# Designing a nanobody against a thioredoxin family protein

The target was a thioredoxin family protein from Pseudomonadota: MMSVQAINQQQFTELQTLKQGVQLYRFWAPWCPPCRAMGPIYEQVAEMLGTKALFGEVNVDEEPTLSAAHAIRSIPTLVIYKDGSEVKRFSGLMNAKDLQALTEQYL

The starting nanobody, numbered sequentially along its chain, was: QVQLQESGGGLVQAGGSLRLSCAASGSISSIYVSGWYRQAPGKQRELVAHSPSGGPPIYADSVKGRFTISRDNAKNTVYLQMNSLKPEDTAVYYCNAYVFTGYSEFEEYWGQGTQVTVSS

Computed backbone of the complex, before any changes:
Amino acid sequence: MMSVQAINQQQFTELQTLKQGVQLYRFWAPWCPPCRAMGPIYEQVAEMLGTKALFGEVNVDEEPTLSAAHAIRSIPTLVIYKDGSEVKRFSGLMNAKDLQALTEQYL
Amino acid sequence: QVQLQESGGGLVQAGGSLRLSCAASGSISSIYVSGWYRQAPGKQRELVAHSPSGGPPIYADSVKGRFTISRDNAKNTVYLQMNSLKPEDTAVYYCNAYVFTGYSEFEEYWGQGTQVTVSS
């Protein structure tokens, strides 16, 4: 079973209805080389922390409305939710150590 | 230098048609035109049509069946065919793109906009 989950609008709504826990959403596109470079990094951290947080990804080509609702102005962009509220966002490429440390701050 | 040039706007009677064009200058690897948004006075900018790289076009519900987005990759140009126009379609129409800045990300970029006015 894959640790990273592709998220559409309906799935986002369902996940945020709980207003509980930690969810990460990575906004990306297949034509974006730095986004593709982040993929293995994100998967690695998801393998390590996936029992403690949801690791989702949103393809901005497939979900422009969801991306616009989050005011995504660059990709890749990571958005972290805790208990139904956005608590952090970061744009650009991040290495696995920094991504893990950032995520752990909100667990 | 990145440049998005919108054209094709203007005044048209309700029921009429217009075709918008958005031409991008630069290589495809440095700029990706994503689609069209619009903004009416006093309102938020809203999605009209999006042309994804690997799937079918996405349209706002209010324009489905009336508007068609298409792409000419050879000309690095995206088009919006607007049929059965209504006064409610009156807005400034902007094309949206992502531009590689030479850093670790693609950044959002907007054209100057083209006015579409639909008289009743």

Every structure and outcome here was computed, with a prediction model's interface score settling each comparison in place of an experiment.

Step 1. S53N swapped a serine in the nanobody's CDR2 for the larger, polar asparagine. The starting design could not be placed reliably on the target, so the serine had no known partners. The variant was inferior by the score, and the starting sequence remained the working design. It too lacked a dependable pose, leaving no contacts to explain the drop.

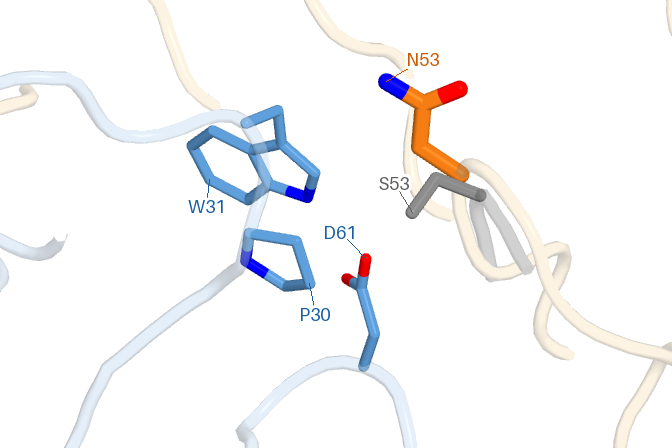
S53N near target P30, W31 and D61, with the old side chain in gray, the new one in orange and target residues in blue. Throughout, dashed lines are the polar contacts of just the one model drawn; the text counts only contacts that most of the models share.

Step 2. S53T+E108A added a methyl group at the same CDR2 position and removed an acidic side chain from CDR3, neither of which had established contacts. The score rated the pair superior, and it became the working design. A definite pose emerged, with T53 resting against target W31 and hydrogen bonding to target D61 through both side chain and backbone. A108 lay against target R73 and formed a backbone-to-backbone hydrogen bond with it. The two loops seemed to have found separate anchors, though the gain could not be divided between the mutations.

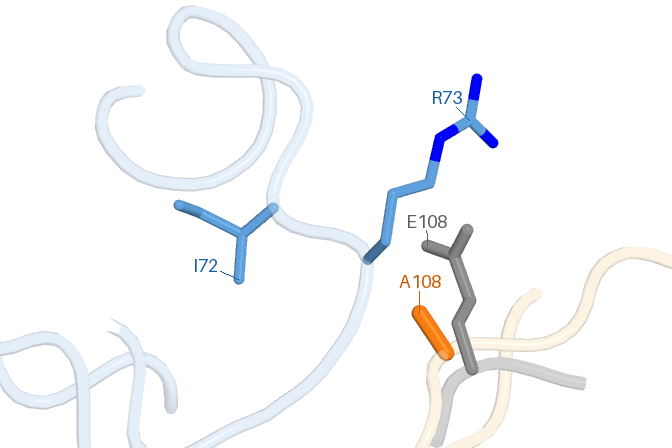
E108A beside target I72 and R73.

Step 3. I58K+S104I put a charge in CDR2 and a branched hydrocarbon in CDR3. I58 had packed against target E62 and P64, while S104 had only grazed target P34, I75, P76, G92 and L93. This combination proved inferior and was dropped. K58 found no lasting partner despite the acid nearby, and I104 merely brushed P34, I75 and P76. Nanobody W110 picked up target A68, but nanobody H50 lost a hydrogen bond and packing with target D61. The losses around CDR2 may have outweighed that one addition.

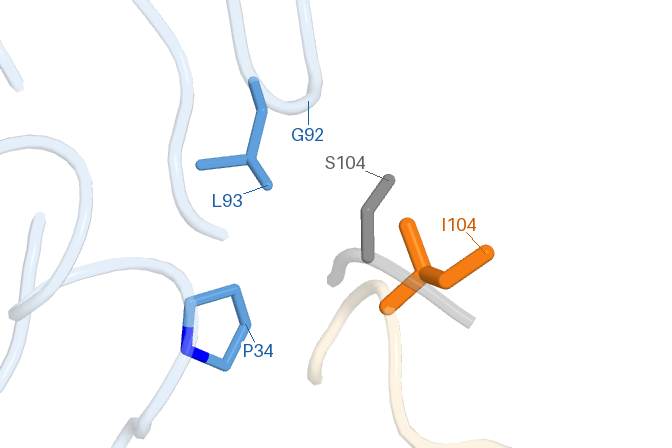
S104I with target P34, G92 and L93.

Step 4. H50Y enlarged a CDR2 histidine that hydrogen bonded to the side chain and backbone of target D61 and packed against D61 and P64. By the score the variant was far inferior, so the histidine stayed. The model could no longer settle on a pose. Tyrosine is longer and carries its polar group in a different place, so it probably could not reproduce those bonds in the space available.

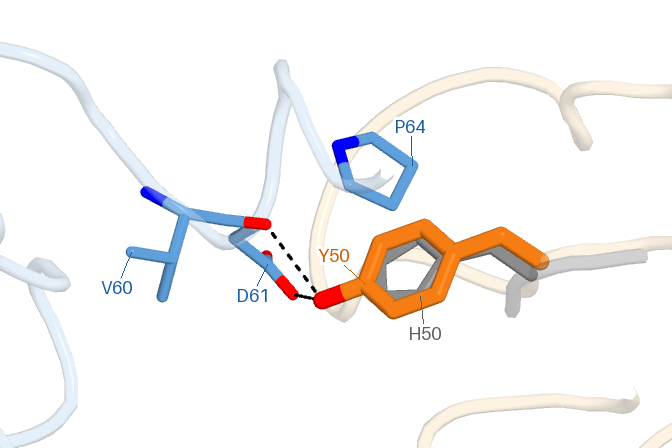
H50Y next to target V60, D61 and P64.

Step 5. P52Y+Y98F replaced a CDR2 proline that leaned on target D61 and took the hydroxyl off a CDR3 tyrosine that touched target W31, V60 and I75. The result was far inferior to the working design and was discarded. No reliable pose survived. Trading a compact, rigid proline for a large ring was the more drastic change and the likelier cause, but this step alone could not separate the two.

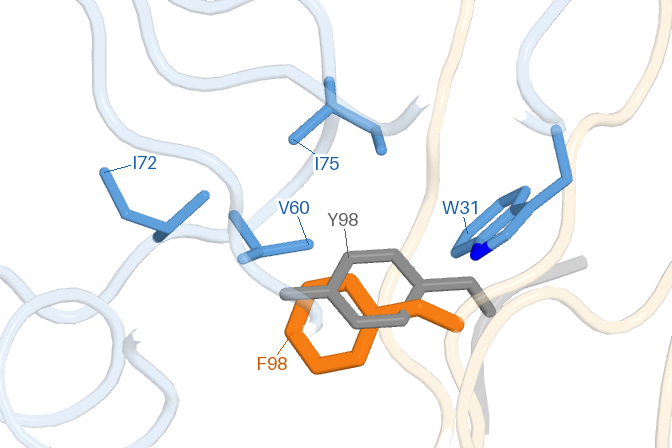
Y98F near target W31, V60, I72 and I75, with the variant laid onto the earlier design's pose.

Step 6. T53Y+S104F introduced two aromatic rings. T53 had engaged target W31 and D61, and S104 had skimmed the target patch around P34, G92 and L93. The score placed the pair far below the working design, which was retained. The predicted placement became uncertain again. A tyrosine at 53 would likely have sacrificed threonine's short-range hydrogen bond, and either ring could have crowded the interface.

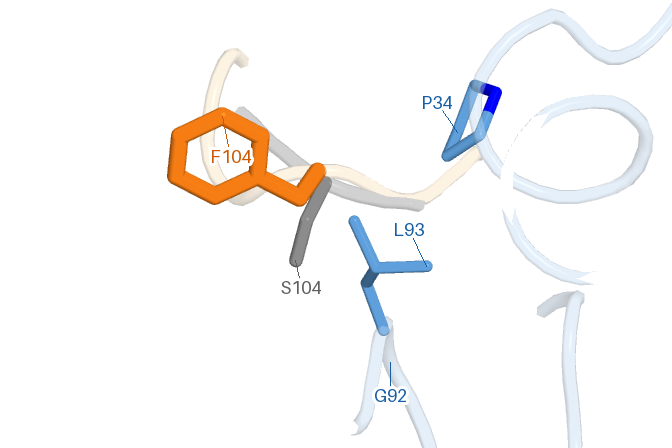
S104F beside target P34, G92 and L93.

Step 7. F100W+F106L enlarged one CDR3 side chain and shrank another. F100 had no stable contact, whereas F106 lay across target W31, C32, P33 and I75 and shared a backbone hydrogen bond with I75. This variant was superior by the score and took over as the working design. W100 now covered target P33 and P34, while L106 touched W31, C32 and P34 and kept the bond to I75. Nanobody S104 gained a backbone bond to target L93 and nanobody E105 reached target G92, although framework Y37 lost its bond to the backbone of target P64. Proline rings pack well against aromatic faces, and the smaller leucine may have let the loop settle closer, but neither mutation was tested alone.

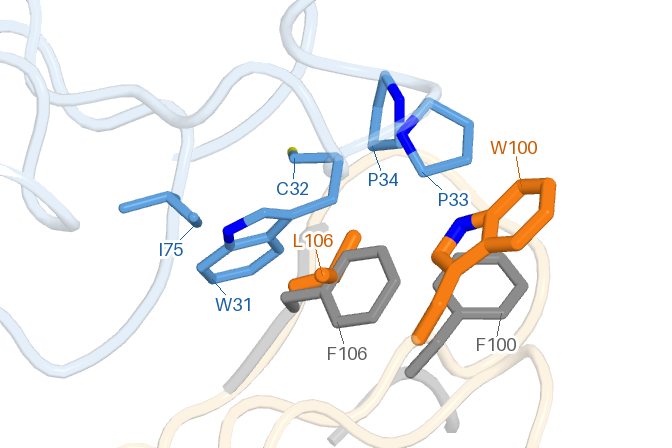
F100W and F106L around target W31, C32, P33, P34 and I75.

Step 8. L106R placed a positive charge where leucine had packed against target W31, C32 and P34 and bonded to the I75 backbone. The mutation came out far inferior, and leucine was kept. R106 preserved the backbone bond and touched W31, C32, P33 and I75, much as phenylalanine had. However, nanobody S104 lost its hold on target L93, and nanobody H50 lost a hydrogen bond to target D61. A charged group was probably costly on this nonpolar patch, and accommodating it may have disturbed the other anchors.

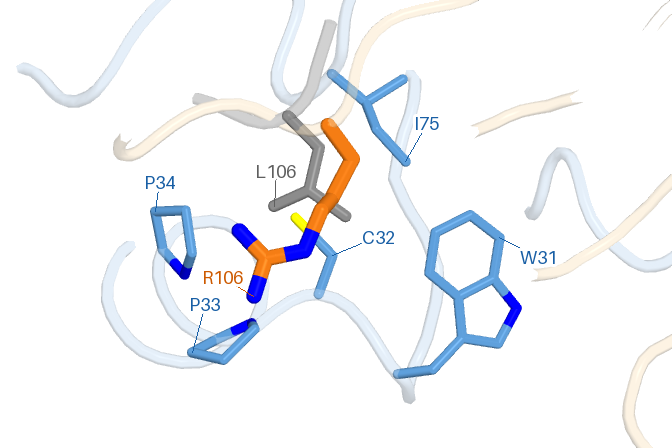
L106R among target W31, C32, P33, P34 and I75.

Step 9. S104D made an acid of the CDR3 serine, which by then packed against target L93 and shared a backbone-to-backbone bond with it. The score judged it superior, and D104 joined the working design. The aspartate touched target G92 and L93 and hydrogen bonded to the L93 backbone, while nanobody E105 gave up its contact with G92. A short carboxylate is a good acceptor for an exposed backbone NH, which may explain why it improved on serine.

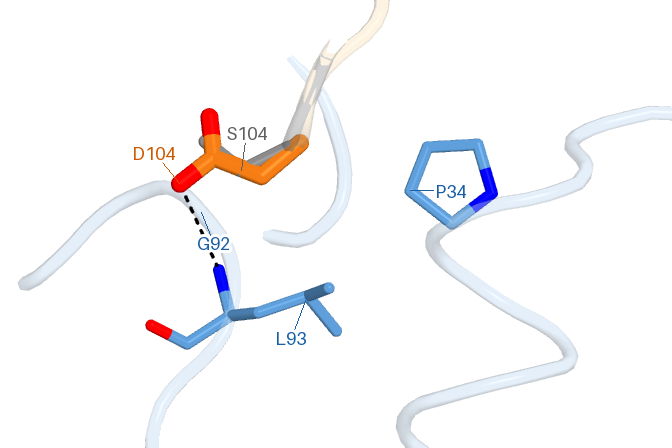
S104D with target P34, G92 and L93.

Step 10. Y98F, this time by itself, removed the hydroxyl from the CDR3 ring that sat against target W31, V60 and I75. The variant was about level by the score, and the working design kept its tyrosine. F98 still touched W31 and I75, with target S74 replacing V60. The ring apparently mattered more than the hydroxyl. That also pointed toward P52Y as the trouble in step 5, although the surrounding sequence had since changed.

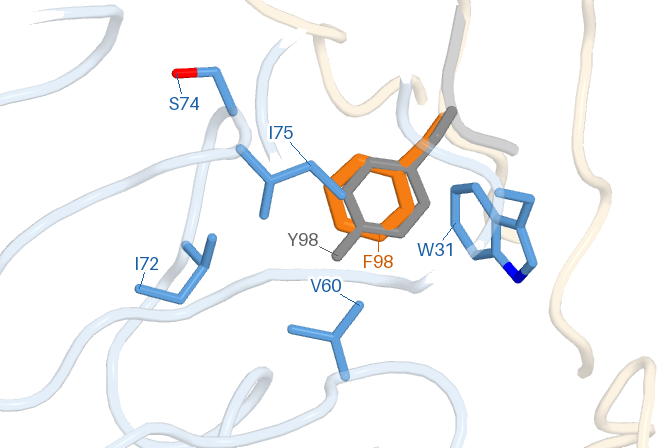
Y98F near target W31, V60, I72, S74 and I75.

Step 11. P52V+E105K changed the CDR2 proline that touched target D61 and reversed the charge of a CDR3 glutamate that packed against and hydrogen bonded to target S74. Together they were far inferior, and neither was carried forward. V52 still met D61, but K105 left S74 for target S91 and G92, and nanobody Y98 lost target V60. The missing hydrogen bond was one plausible cause, as was a positive charge near target R73. Losing proline's constraint on CDR2 could also have contributed.

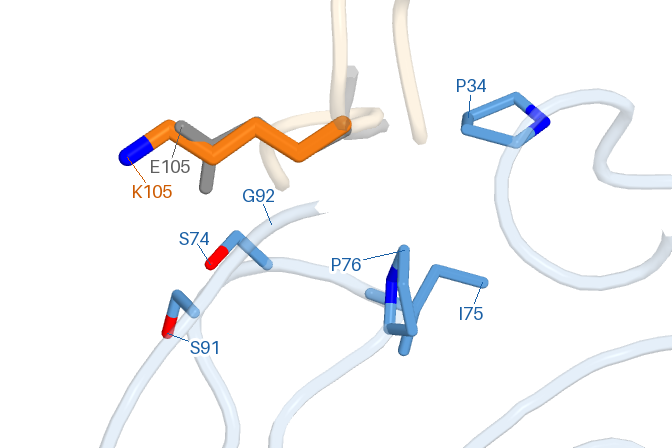
E105K with target P34, S74, I75, P76, S91 and G92.

Step 12. D104G+E105L removed two adjacent acids from CDR3. D104 had held target G92 and L93, including a bond to the L93 backbone, and E105 had bonded to target S74. The score ranked this variant far inferior, so both acids stayed. G104 made only glancing contacts, and L105 packed against target S74, S91 and G92 without a hydrogen bond. The extra nonpolar contact apparently could not replace two polar anchors, and glycine may also have loosened the loop.

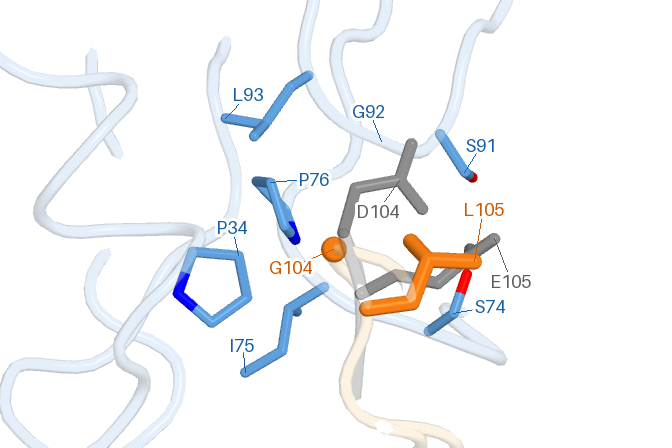
D104G and E105L near target P34, S74, I75, P76, S91, G92 and L93.

Step 13. T53G stripped the side chain from the CDR2 threonine that packed against target W31 and bonded twice to target D61. Glycine was inferior by the score and was not adopted. Only the backbone bond to D61 remained. This single mutation suggested that threonine's small, partly polar side chain was useful in this pose, in keeping with the poorer showing of the larger asparagine and of the pair containing tyrosine.

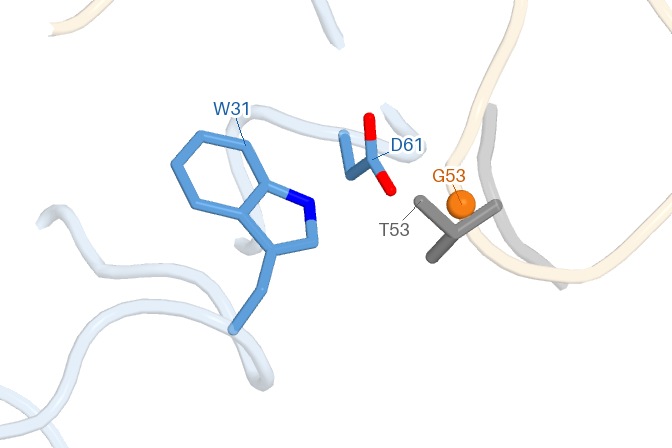
T53G beside target W31 and D61.

Step 14. P52G+Y98N replaced the CDR2 proline against target D61 with flexible glycine, and the CDR3 ring against target W31, V60 and I75 with a small amide. The outcome was far inferior, leaving the working design unchanged. The model found no convincing pose. A looser CDR2, the loss of aromatic packing, or both could have been responsible.

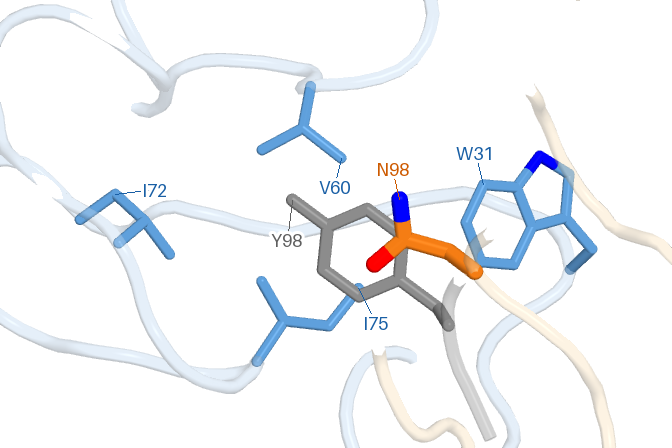
Y98N near target W31, V60, I72 and I75, with the variant laid onto the earlier design's pose.

Step 15. S34M+G55E altered one position in CDR1 and one in CDR2, neither in steady contact with the target. The pair was superior by the score and became the working design. M34 and E55 made no lasting contact either, but the pose shifted. Nanobody Y32 met target P33, nanobody V33 met target W31, and framework Y37 hydrogen bonded to target D61 as nanobody H50 let go of it. The benefit was presumably indirect, perhaps through loop shape, and the contacts did not reveal which mutation produced it.

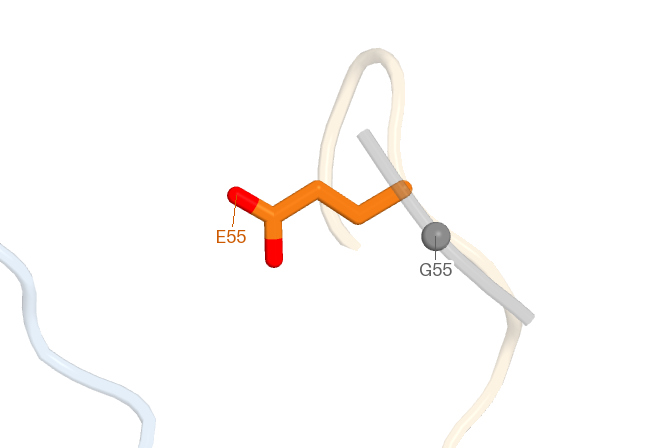
G55E, with the old binder laid onto the new pose and no target residue close enough to be drawn.

Step 16. I28V+P56S trimmed a CDR1 isoleucine and replaced a CDR2 proline, both without regular target partners. The score hardly changed, and the working design stood. V28 and S56 also stayed clear of the target, which probably explained the tolerance.

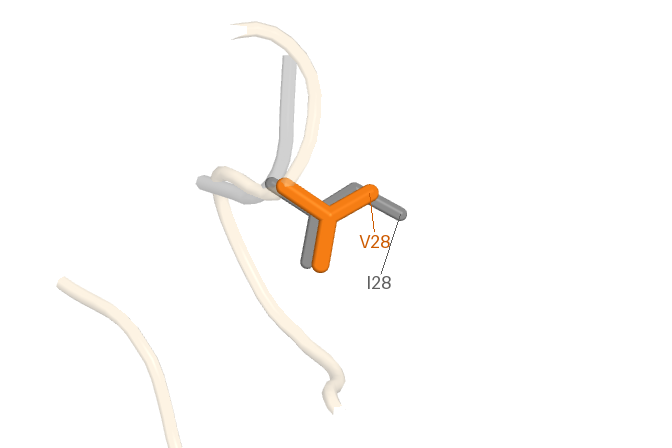
I28V, with no target residue close enough to be drawn.

Step 17. V33A+Y98W shortened the CDR1 valine touching target W31 and enlarged the CDR3 ring touching target W31 and I75. The variant was neither clearly superior nor inferior, and it was not carried forward. A33 lost its contact, while W98 kept tyrosine's partners. Either both changes were mild or the larger ring offset the smaller side chain.

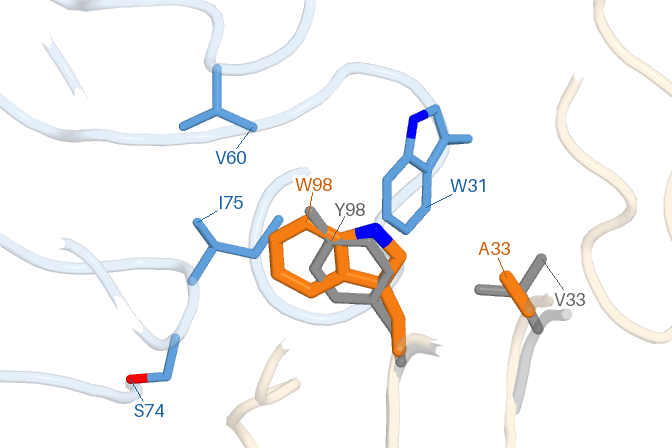
V33A and Y98W with target W31, V60, S74 and I75.

The best design overall was the one from step 15, carrying S34M+S53T+G55E+F100W+S104D+F106L+E108A. It was far superior to the start by the score and had a confidently predicted interface. Its sequence was: QVQLQESGGGLVQAGGSLRLSCAASGSISSIYVMGWYRQAPGKQRELVAHSPTGEPPIYADSVKGRFTISRDNAKNTVYLQMNSLKPEDTAVYYCNAYVWTGYDELEAYWGQGTQVTVSS

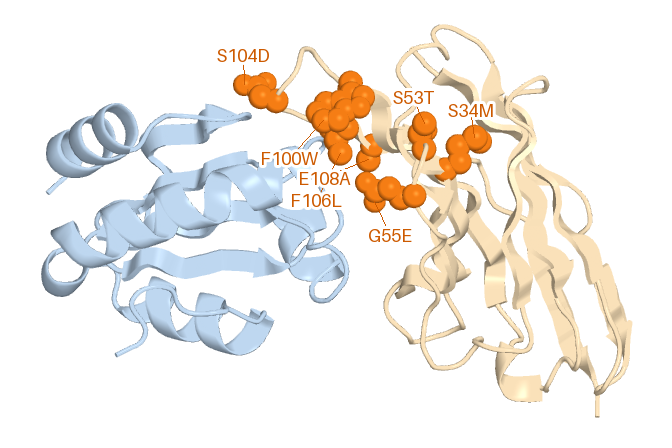
The whole final complex, with the target in pale blue, the binder in pale orange and side chains that differ from the start as orange spheres.

For this target, the predictions favored nonpolar cover over W31, C32, P33, P34 and I75. The nanobody supplied it with an aromatic ring at 98, where tyrosine, phenylalanine and tryptophan all appeared acceptable, along with tryptophan at 100 and leucine at 106. Its Y32, V33 and H50 added packing around the same patch.

Beside that patch, the predictions favored polar contacts from CDR3. Nanobody L106 and A108 paired with the backbone of target I75 and R73, short acidic D104 bonded to the backbone of target L93, E105 bonded to target S74, and E107 formed a salt bridge with target R73. The framework also took part, with Y37 hydrogen bonding to target D61 and Q44 engaging target P64 and T65. In CDR2, proline at 52 and threonine at 53 were the preferred residues, though they were tested before the pose shifted and were not among the final contacts.

The clearest things to avoid were arginine at nanobody position 106 and, in the earlier pose, tyrosine at 50 or glycine at 53. Variants that replaced P52 or E105, or put a bulky hydrophobic residue at 104, also fared poorly in the predictions, but each came with a second mutation, so those warnings were less certain.